The target is a ferredoxin from a Planctomycetota bacterium, or possibly one domain of it: MNAHAGADAVAGWRVIASLAENPPMTISTAWIDEGCIGCGACATVCPQVFVLPMSDAEIAGSARADGLTGTNREQRSALHAHIVAECGDEIEEAAAGCPVDVIRLVA

The starting binder is a nanobody (VHH) of 116 residues: QVQLVESGGGLVRTGGSLRLSCAASGSIYSIAITKWYRQAPGLQREWIATIVGDELVGYASSVEGRFTGSRENEETVYLYLNNLEPEDTAVYYCEVVFRGRGRRYWGQGTQVTVSS

Here is the predicted structure of the unmutated complex.
Amino acid sequence: MNAHAGADAVAGWRVIASLAENPPMTISTAWIDEGCIGCGACATVCPQVFVLPMSDAEIAGSARADGLTGTNREQRSALHAHIVAECGDEIEEAAAGCPVDVIRLVA
Amino acid sequence: QVQLVESGGGLVRTGGSLRLSCAASGSIYSIAITKWYRQAPGLQREWIATIVGDELVGYASSVEGRFTGSRENEETVYLYLNNLEPEDTAVYYCEVVFRGRGRRYWGQGTQVTVSS
Repeated sequence: MNAHAGADAVAGWRVIASLAENPPMTISTAWIDEGCIGCGACATVCPQVFVLPMSDAEIAGSARADGLTGTNREQRSALHAHIVAECGDEIEEAAAGCPVDVIRLVA
Repeated sequence: QVQLVESGGGLVRTGGSLRLSCAASGSIYSIAITKWYRQAPGLQREWIATIVGDELVGYASSVEGRFTGSRENEETVYLYLNNLEPEDTAVYYCEVVFRGRGRRYWGQGTQVTVSS
């Protein structure tokens, strides 16, 4: 059992490793489900999009087409195109880094 | 290919300290986020700490005040475990997200055993 395919010792599958494992996502919107623990990692990674105005993470109104700050869970407002263009990698990093996996992204 | 290697686990007495490390090899990207988890036998995996860059940004209440973290360099992150109790006995795992990629990478884990 090779948990990480350590040396990628499996012949033939090295051809597959030349492909992007996580293809780029063009994000259209983001929201935050229930369960945020207030760790602040997302806002540290991407302060243009994520803020903690009280104790839990929210999507900054300045990043959203509707201009509202909040979880965006109900509104599902789109992120501004320039935010996605400038910060898309950081948004994905923030979602991947969430310890409770409550940050949702849709292409 | 990227490999994560946790180390620094071992046997320590109650009240003792350990330094765990999470080191990435084979990556051309720097570590953006490190999450630490632990799993004791028969229990669910528990998130314990998150480090963004070289800064601890969050930790579980169960380890508050006892665990700290830092980034040594672009490829290595430490977790300092202080004032260990037998209940801290578990396999400790790091999970890493690299700059510019949204994919998670996990290490194999390092065993921490705290004796009374």

The site combines helical target residues (A41, T44, V45, E92, E93, A96, G97) with loop residues (E21, N22, I37, C39, G40, C98, P99, D101), giving a largely nonpolar surface with several acidic groups. The nanobody meets it with all three complementarity-determining regions (CDRs) and part of its framework. Numbering is sequential along each chain and follows no antibody scheme; residues belong to the binder unless assigned to the target. All structures and binding effects described here are computed, and none has been measured.

## Mutant 1: I33V

Relative to the starting design, I33V is predicted to weaken binding. I33, in CDR1, rests against target V45, E93 and G97, and with valine no reliable pose emerges. Valine is just one carbon smaller, which suggests that isoleucine's full reach is needed here. I33 stays.

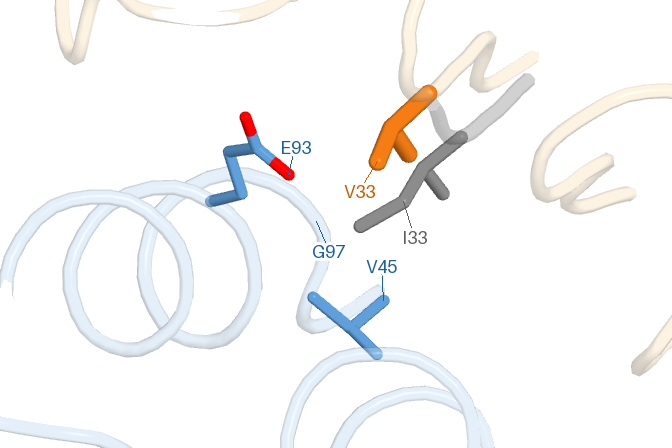
I33V beside target V45, E93 and G97, with the old side chain in gray, the new one in orange and target residues in blue. Only one of the repeated predictions is pictured each time, with dashes for its possible hydrogen bonds; some don't hold up in repeat predictions, and the text doesn't count them.

## Mutant 2: V97T and G100K

This CDR3 pair greatly reduces predicted affinity. Originally, V97 touches target E93 and A96, while the G100 backbone hydrogen-bonds to that same glutamate. The mutant cannot be placed with confidence. Threonine adds a hydroxyl to a packing surface, and lysine restricts a flexible backbone; either could be responsible, and neither is kept.

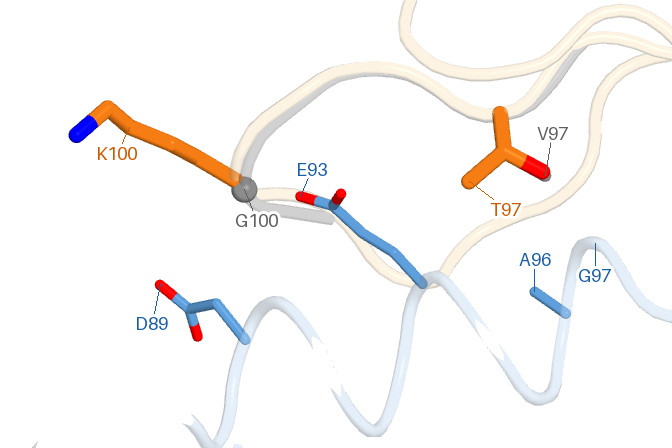
V97T and G100K, laid onto the earlier pose, with target D89, E93, A96 and G97.

## Mutant 3: K35L

K35L probably improves binding, according to the model. K35, in CDR1, hydrogen-bonds to the backbone of target A96 and C98 and lies against target G97 and P99. Leucine keeps only the packing. As the pose adjusts, R104 loses its packing on target A96 but gains a hydrogen bond to the target C98 backbone. Leucine plausibly covers this patch without the cost of burying a charge. This becomes the best design so far.

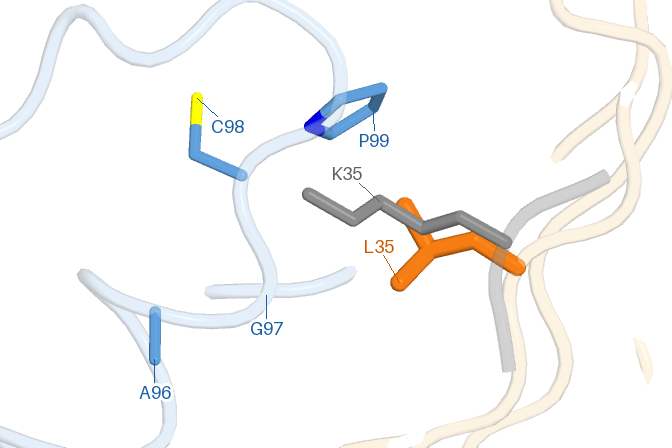
K35L with target A96, G97, C98 and P99.

## Mutant 4: L35A

The L35A binder is expected to bind more weakly than the best design so far. Alanine makes no stable target contact, giving up leucine's hold on target G97 and P99, although R104 settles back against target A96 in the altered pose. Removing the charge is apparently not enough: the side chain must also fill the space. L35 is retained.

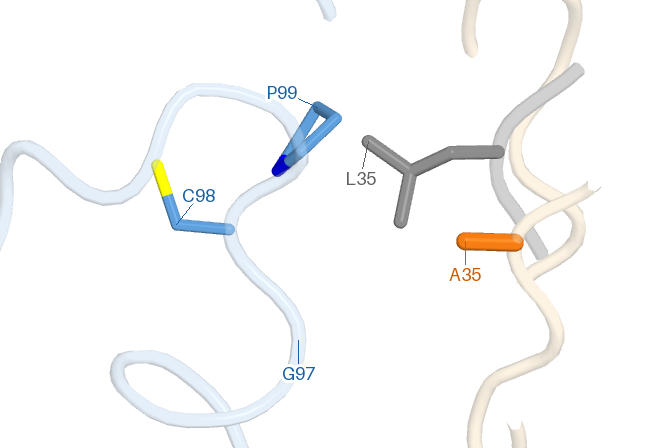
L35A with target G97, C98 and P99.

## Mutant 5: L35Y and G58Y

With L35Y and G58Y, computed binding deteriorates sharply. Y35 reaches target C39, A41 and P99 and hydrogen-bonds to the target G97 backbone. In CDR2, where G58 only grazes target C39, Y58 meets target C39, G40 and L52.

The binder moves, however. T50 gains a hydrogen bond to the target C39 backbone and R104 meets target P99, but framework Y37 loses its backbone hydrogen bond to that proline, W47 loses its packing there, and V52 leaves target V45. The rings may displace a better fit, though their effects cannot be separated. Both are discarded.

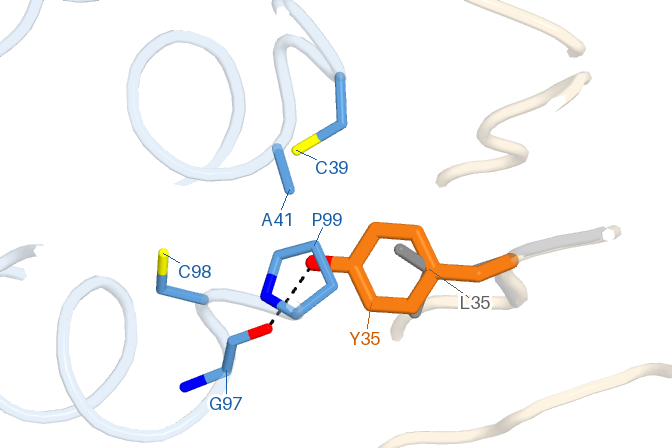
L35Y with target C39, A41, G97, C98 and P99, the old binder laid onto the new pose.

## Mutant 6: R104F

R104F is an essentially neutral substitution in the modelled complex. R104, in CDR3, hydrogen-bonds to the backbone of target A96 and C98 and forms a salt bridge with target D101. Phenylalanine instead lies against target I16 and L19, and in the shifted pose R103 takes over the bond to target C98. The new contacts may offset the lost ones. R104 remains.

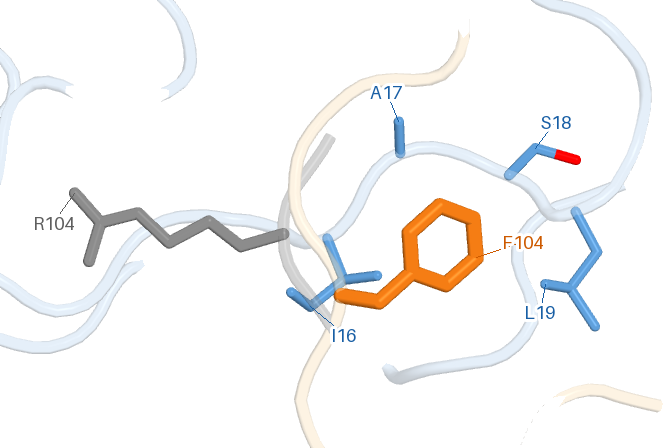
R104F with target I16, A17, S18 and L19, the old binder laid onto the new pose.

## Mutant 7: L35F and V97T

Together, L35F and V97T are predicted to impair binding severely. No dependable pose replaces the packing of L35 on target G97 and P99 and of V97 on target E93 and A96. Both mutants carrying V97T fare badly, as do both with a ring at 35, but neither change is tested alone. The pair is dropped.

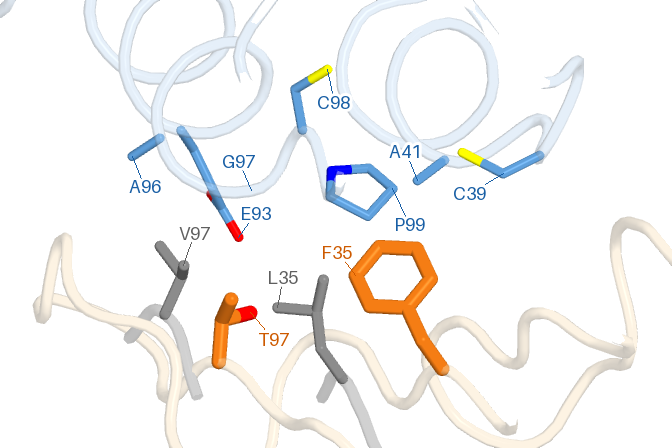
L35F and V97T with target C39, A41, E93, A96, G97, C98 and P99.

## Mutant 8: R103E

The R103E binder is computed to bind about as strongly as the best design so far. Arginine and glutamate alike only brush target N22 and A96, so this CDR3 position seems too peripheral for a charge reversal to matter. The substitution is not adopted.

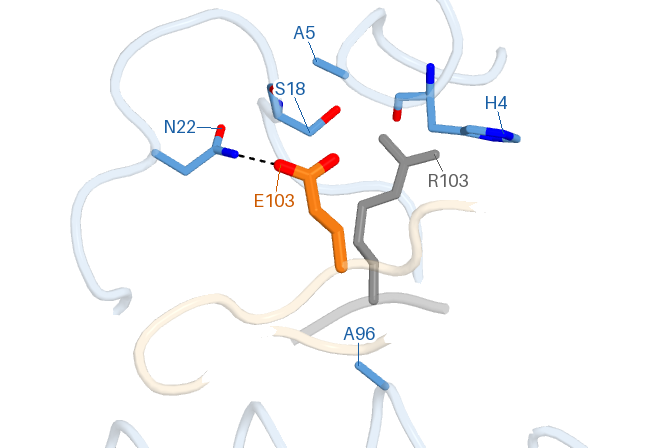
R103E with target H4, A5, S18, N22 and A96.

## Mutant 9: R103N

With R103N, predicted binding is almost unchanged. Asparagine skims target L19 and A96, as loosely as arginine meets target N22 and A96. Positive, negative and neutral side chains thus serve about equally, and R103 is left in place.

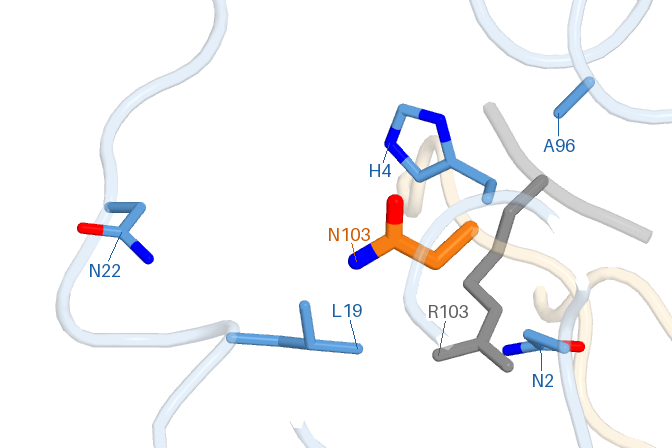
R103N with target N2, H4, L19, N22 and A96.

## Mutant 10: V57I

V57I has little effect on computed affinity. V57, in CDR2, contacts target A41 and T44; after a shift in pose, isoleucine keeps only the first. The extra carbon appears to find no useful space to fill, and valine is kept.

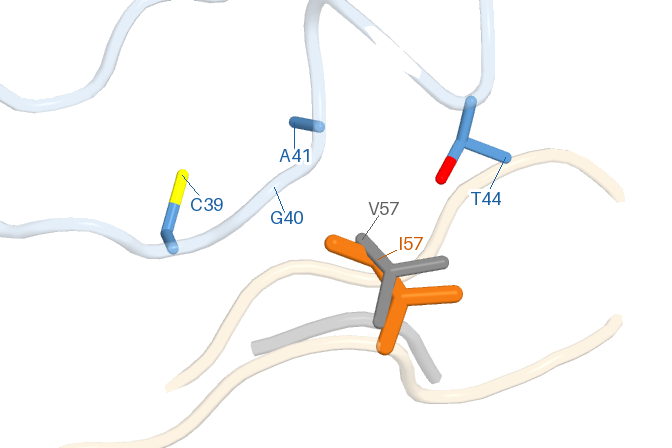
V57I with target C39, G40, A41 and T44.

## Mutant 11: G58V

In the model, G58V probably strengthens binding. Valine turns glycine's glancing approach to target C39 into real packing. CDR2 also reseats: E55 and L56 meet target T44, while V52 leaves target V45 and V57 leaves target A41 and T44. A compact nonpolar group seems to suit the cysteine, although the rearrangement may contribute too. This is now the best design so far.

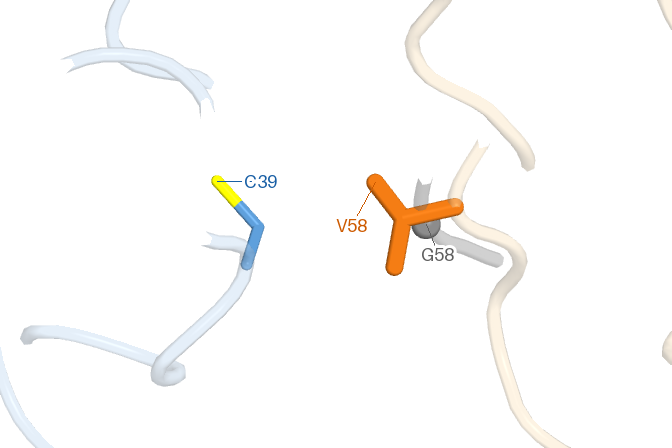
G58V with target C39, the old binder laid onto the new pose.

## Mutant 12: Y29R and A32L

The binder carrying Y29R and A32L is expected to bind more strongly than the best design so far. Within CDR1, position 29 has no lasting target contact as either residue. A32 scarcely reaches target E93, whereas L32 lies against target V45 and E93 in an adjusted pose. That added packing is a plausible explanation, but it is not isolated, and arginine could act indirectly. Both are carried forward.

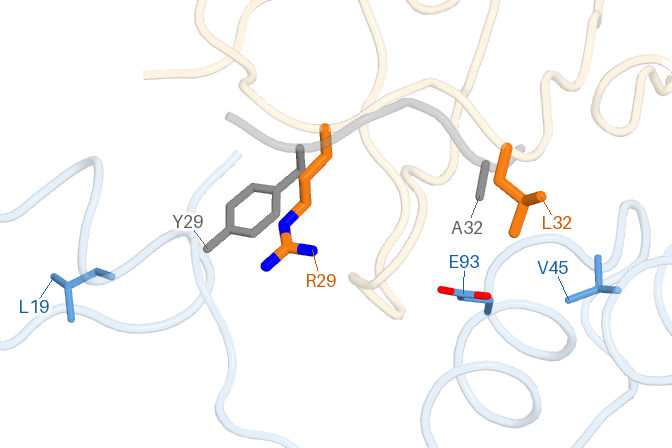
A32L and Y29R with target L19, V45 and E93.

## Mutant 13: V58G

On reversion by V58G, modelled binding declines. Glycine again barely reaches target C39. The pose moves, returning V57 to target A41 but pulling E55 from target T44 and L56 from target G40 and T44. Valine's advantage therefore holds with the new CDR1, perhaps by seating the surrounding loop, and V58 stays.

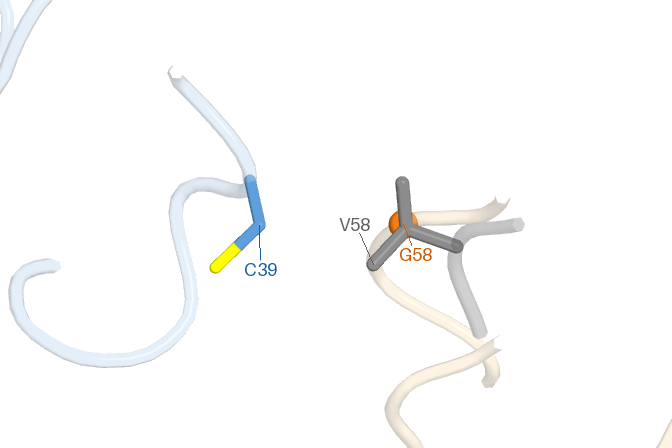
V58G with target C39.

## Mutant 14: G102E

G102E lowers predicted affinity. G102, in CDR3, has only marginal contact with target E92, E93 and A96. Glutamate presses against target E92, placing its negative charge near both that residue and target D89. The pose shifts, and R101 loses its packing on target E21. Repulsion is a likely cause, possibly compounded by lost flexibility. Glycine is retained.

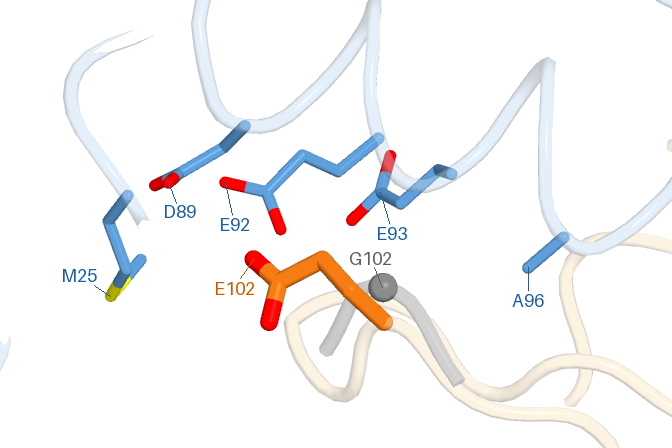
G102E with target M25, D89, E92, E93 and A96.

## Mutant 15: L35R and G102Y

L35R with G102Y probably impairs binding greatly, the computation suggests. No trustworthy pose is found, so the new contacts are unknown. Arginine returns a charge to the spot where leucine covers target G97 and P99, while tyrosine adds bulk where glycine skirts target E92, E93 and A96. Either might disrupt the fit, and both are rejected.

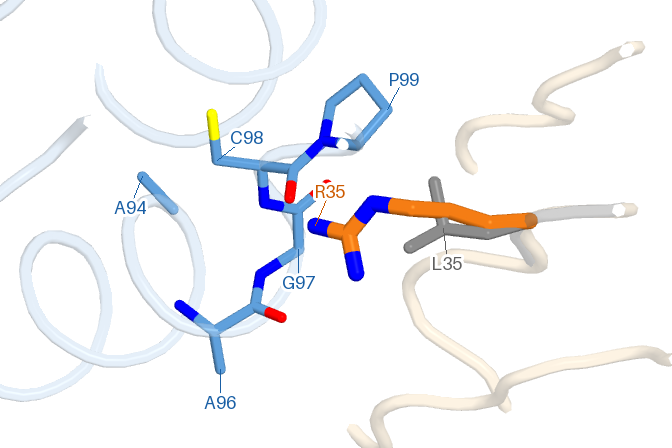
L35R, laid onto the earlier pose, with target A94, A96, G97, C98 and P99.

## Mutant 16: I33Q and R101H

The binder with I33Q and R101H is predicted to bind less well than the best design so far. Glutamine keeps isoleucine's contact with target G97 and adds a hydrogen bond to its backbone, but loses target V45. In CDR3, histidine touches target L19 and E21 and hydrogen-bonds to the target A20 backbone, but lacks arginine's salt bridge with target E21. The new bonds apparently fail to repay these losses, whose shares remain unknown. Neither substitution is kept.

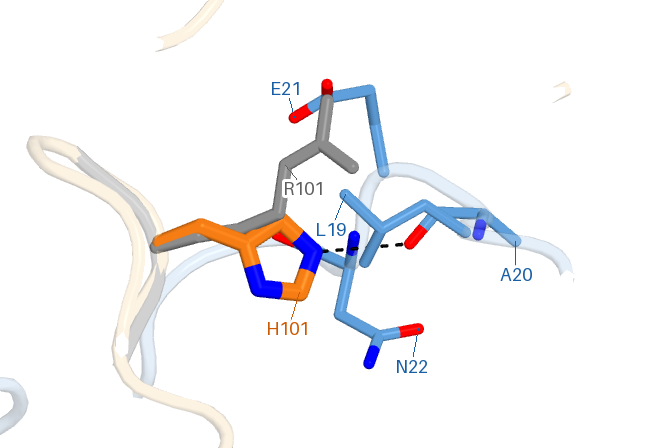
R101H with target L19, A20, E21 and N22, the old binder laid onto the new pose.

## The resulting design

The best design overall is mutant 12, which carries Y29R, A32L, K35L and G58V: QVQLVESGGGLVRTGGSLRLSCAASGSIRSILITLWYRQAPGLQREWIATIVGDELVVYASSVEGRFTGSRENEETVYLYLNNLEPEDTAVYYCEVVFRGRGRRYWGQGTQVTVSS

Its interface is modelled with confidence, and its predicted binding is far better than that of the starting design.

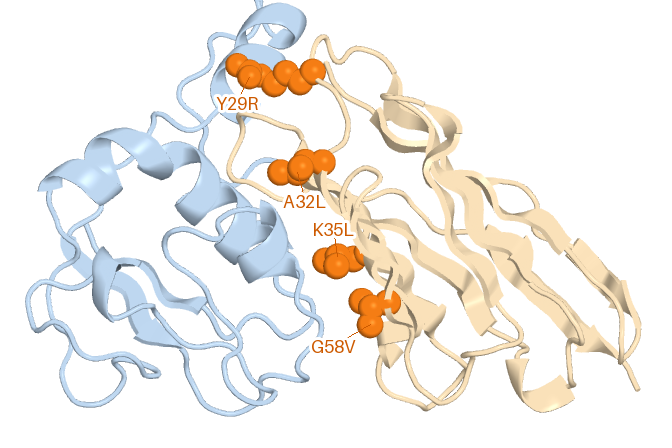
The whole final complex, with the target in pale blue, the binder in pale orange and side chains that differ from the start as orange spheres.

## What the target wants from a binder

The predictions favor medium-sized aliphatic side chains on the target's nonpolar surface: leucine at 35 over target G97 and P99, isoleucine at 33 over target V45 and G97, and valine at 58 against target C39. Leucine at 32, beside target V45 and E93, is favored as part of a pair with R29. Framework Y37 and W47 hold target P99; V52, E55 and L56 gather around target T44; and V97 lies on target E93 and A96.

In CDR3, the favored design hydrogen-bonds the G100 backbone to target E93 and pairs R101 and R104 with target E21 and D101, respectively. Phenylalanine serves about equally at 104, as does isoleucine at 57, and position 103 tolerates either charge.

The predictions argue against shrinking 33, 35 or 58, against lysine at 35, and against glutamate at 102 near target D89 and E92. Aromatics or arginine at 35, tyrosine at 58 or 102, T97, K100, Q33 and H101 also warrant caution, though each is seen only in combination. Throughout, additional contacts are no guarantee of better predicted binding when they displace an existing fit.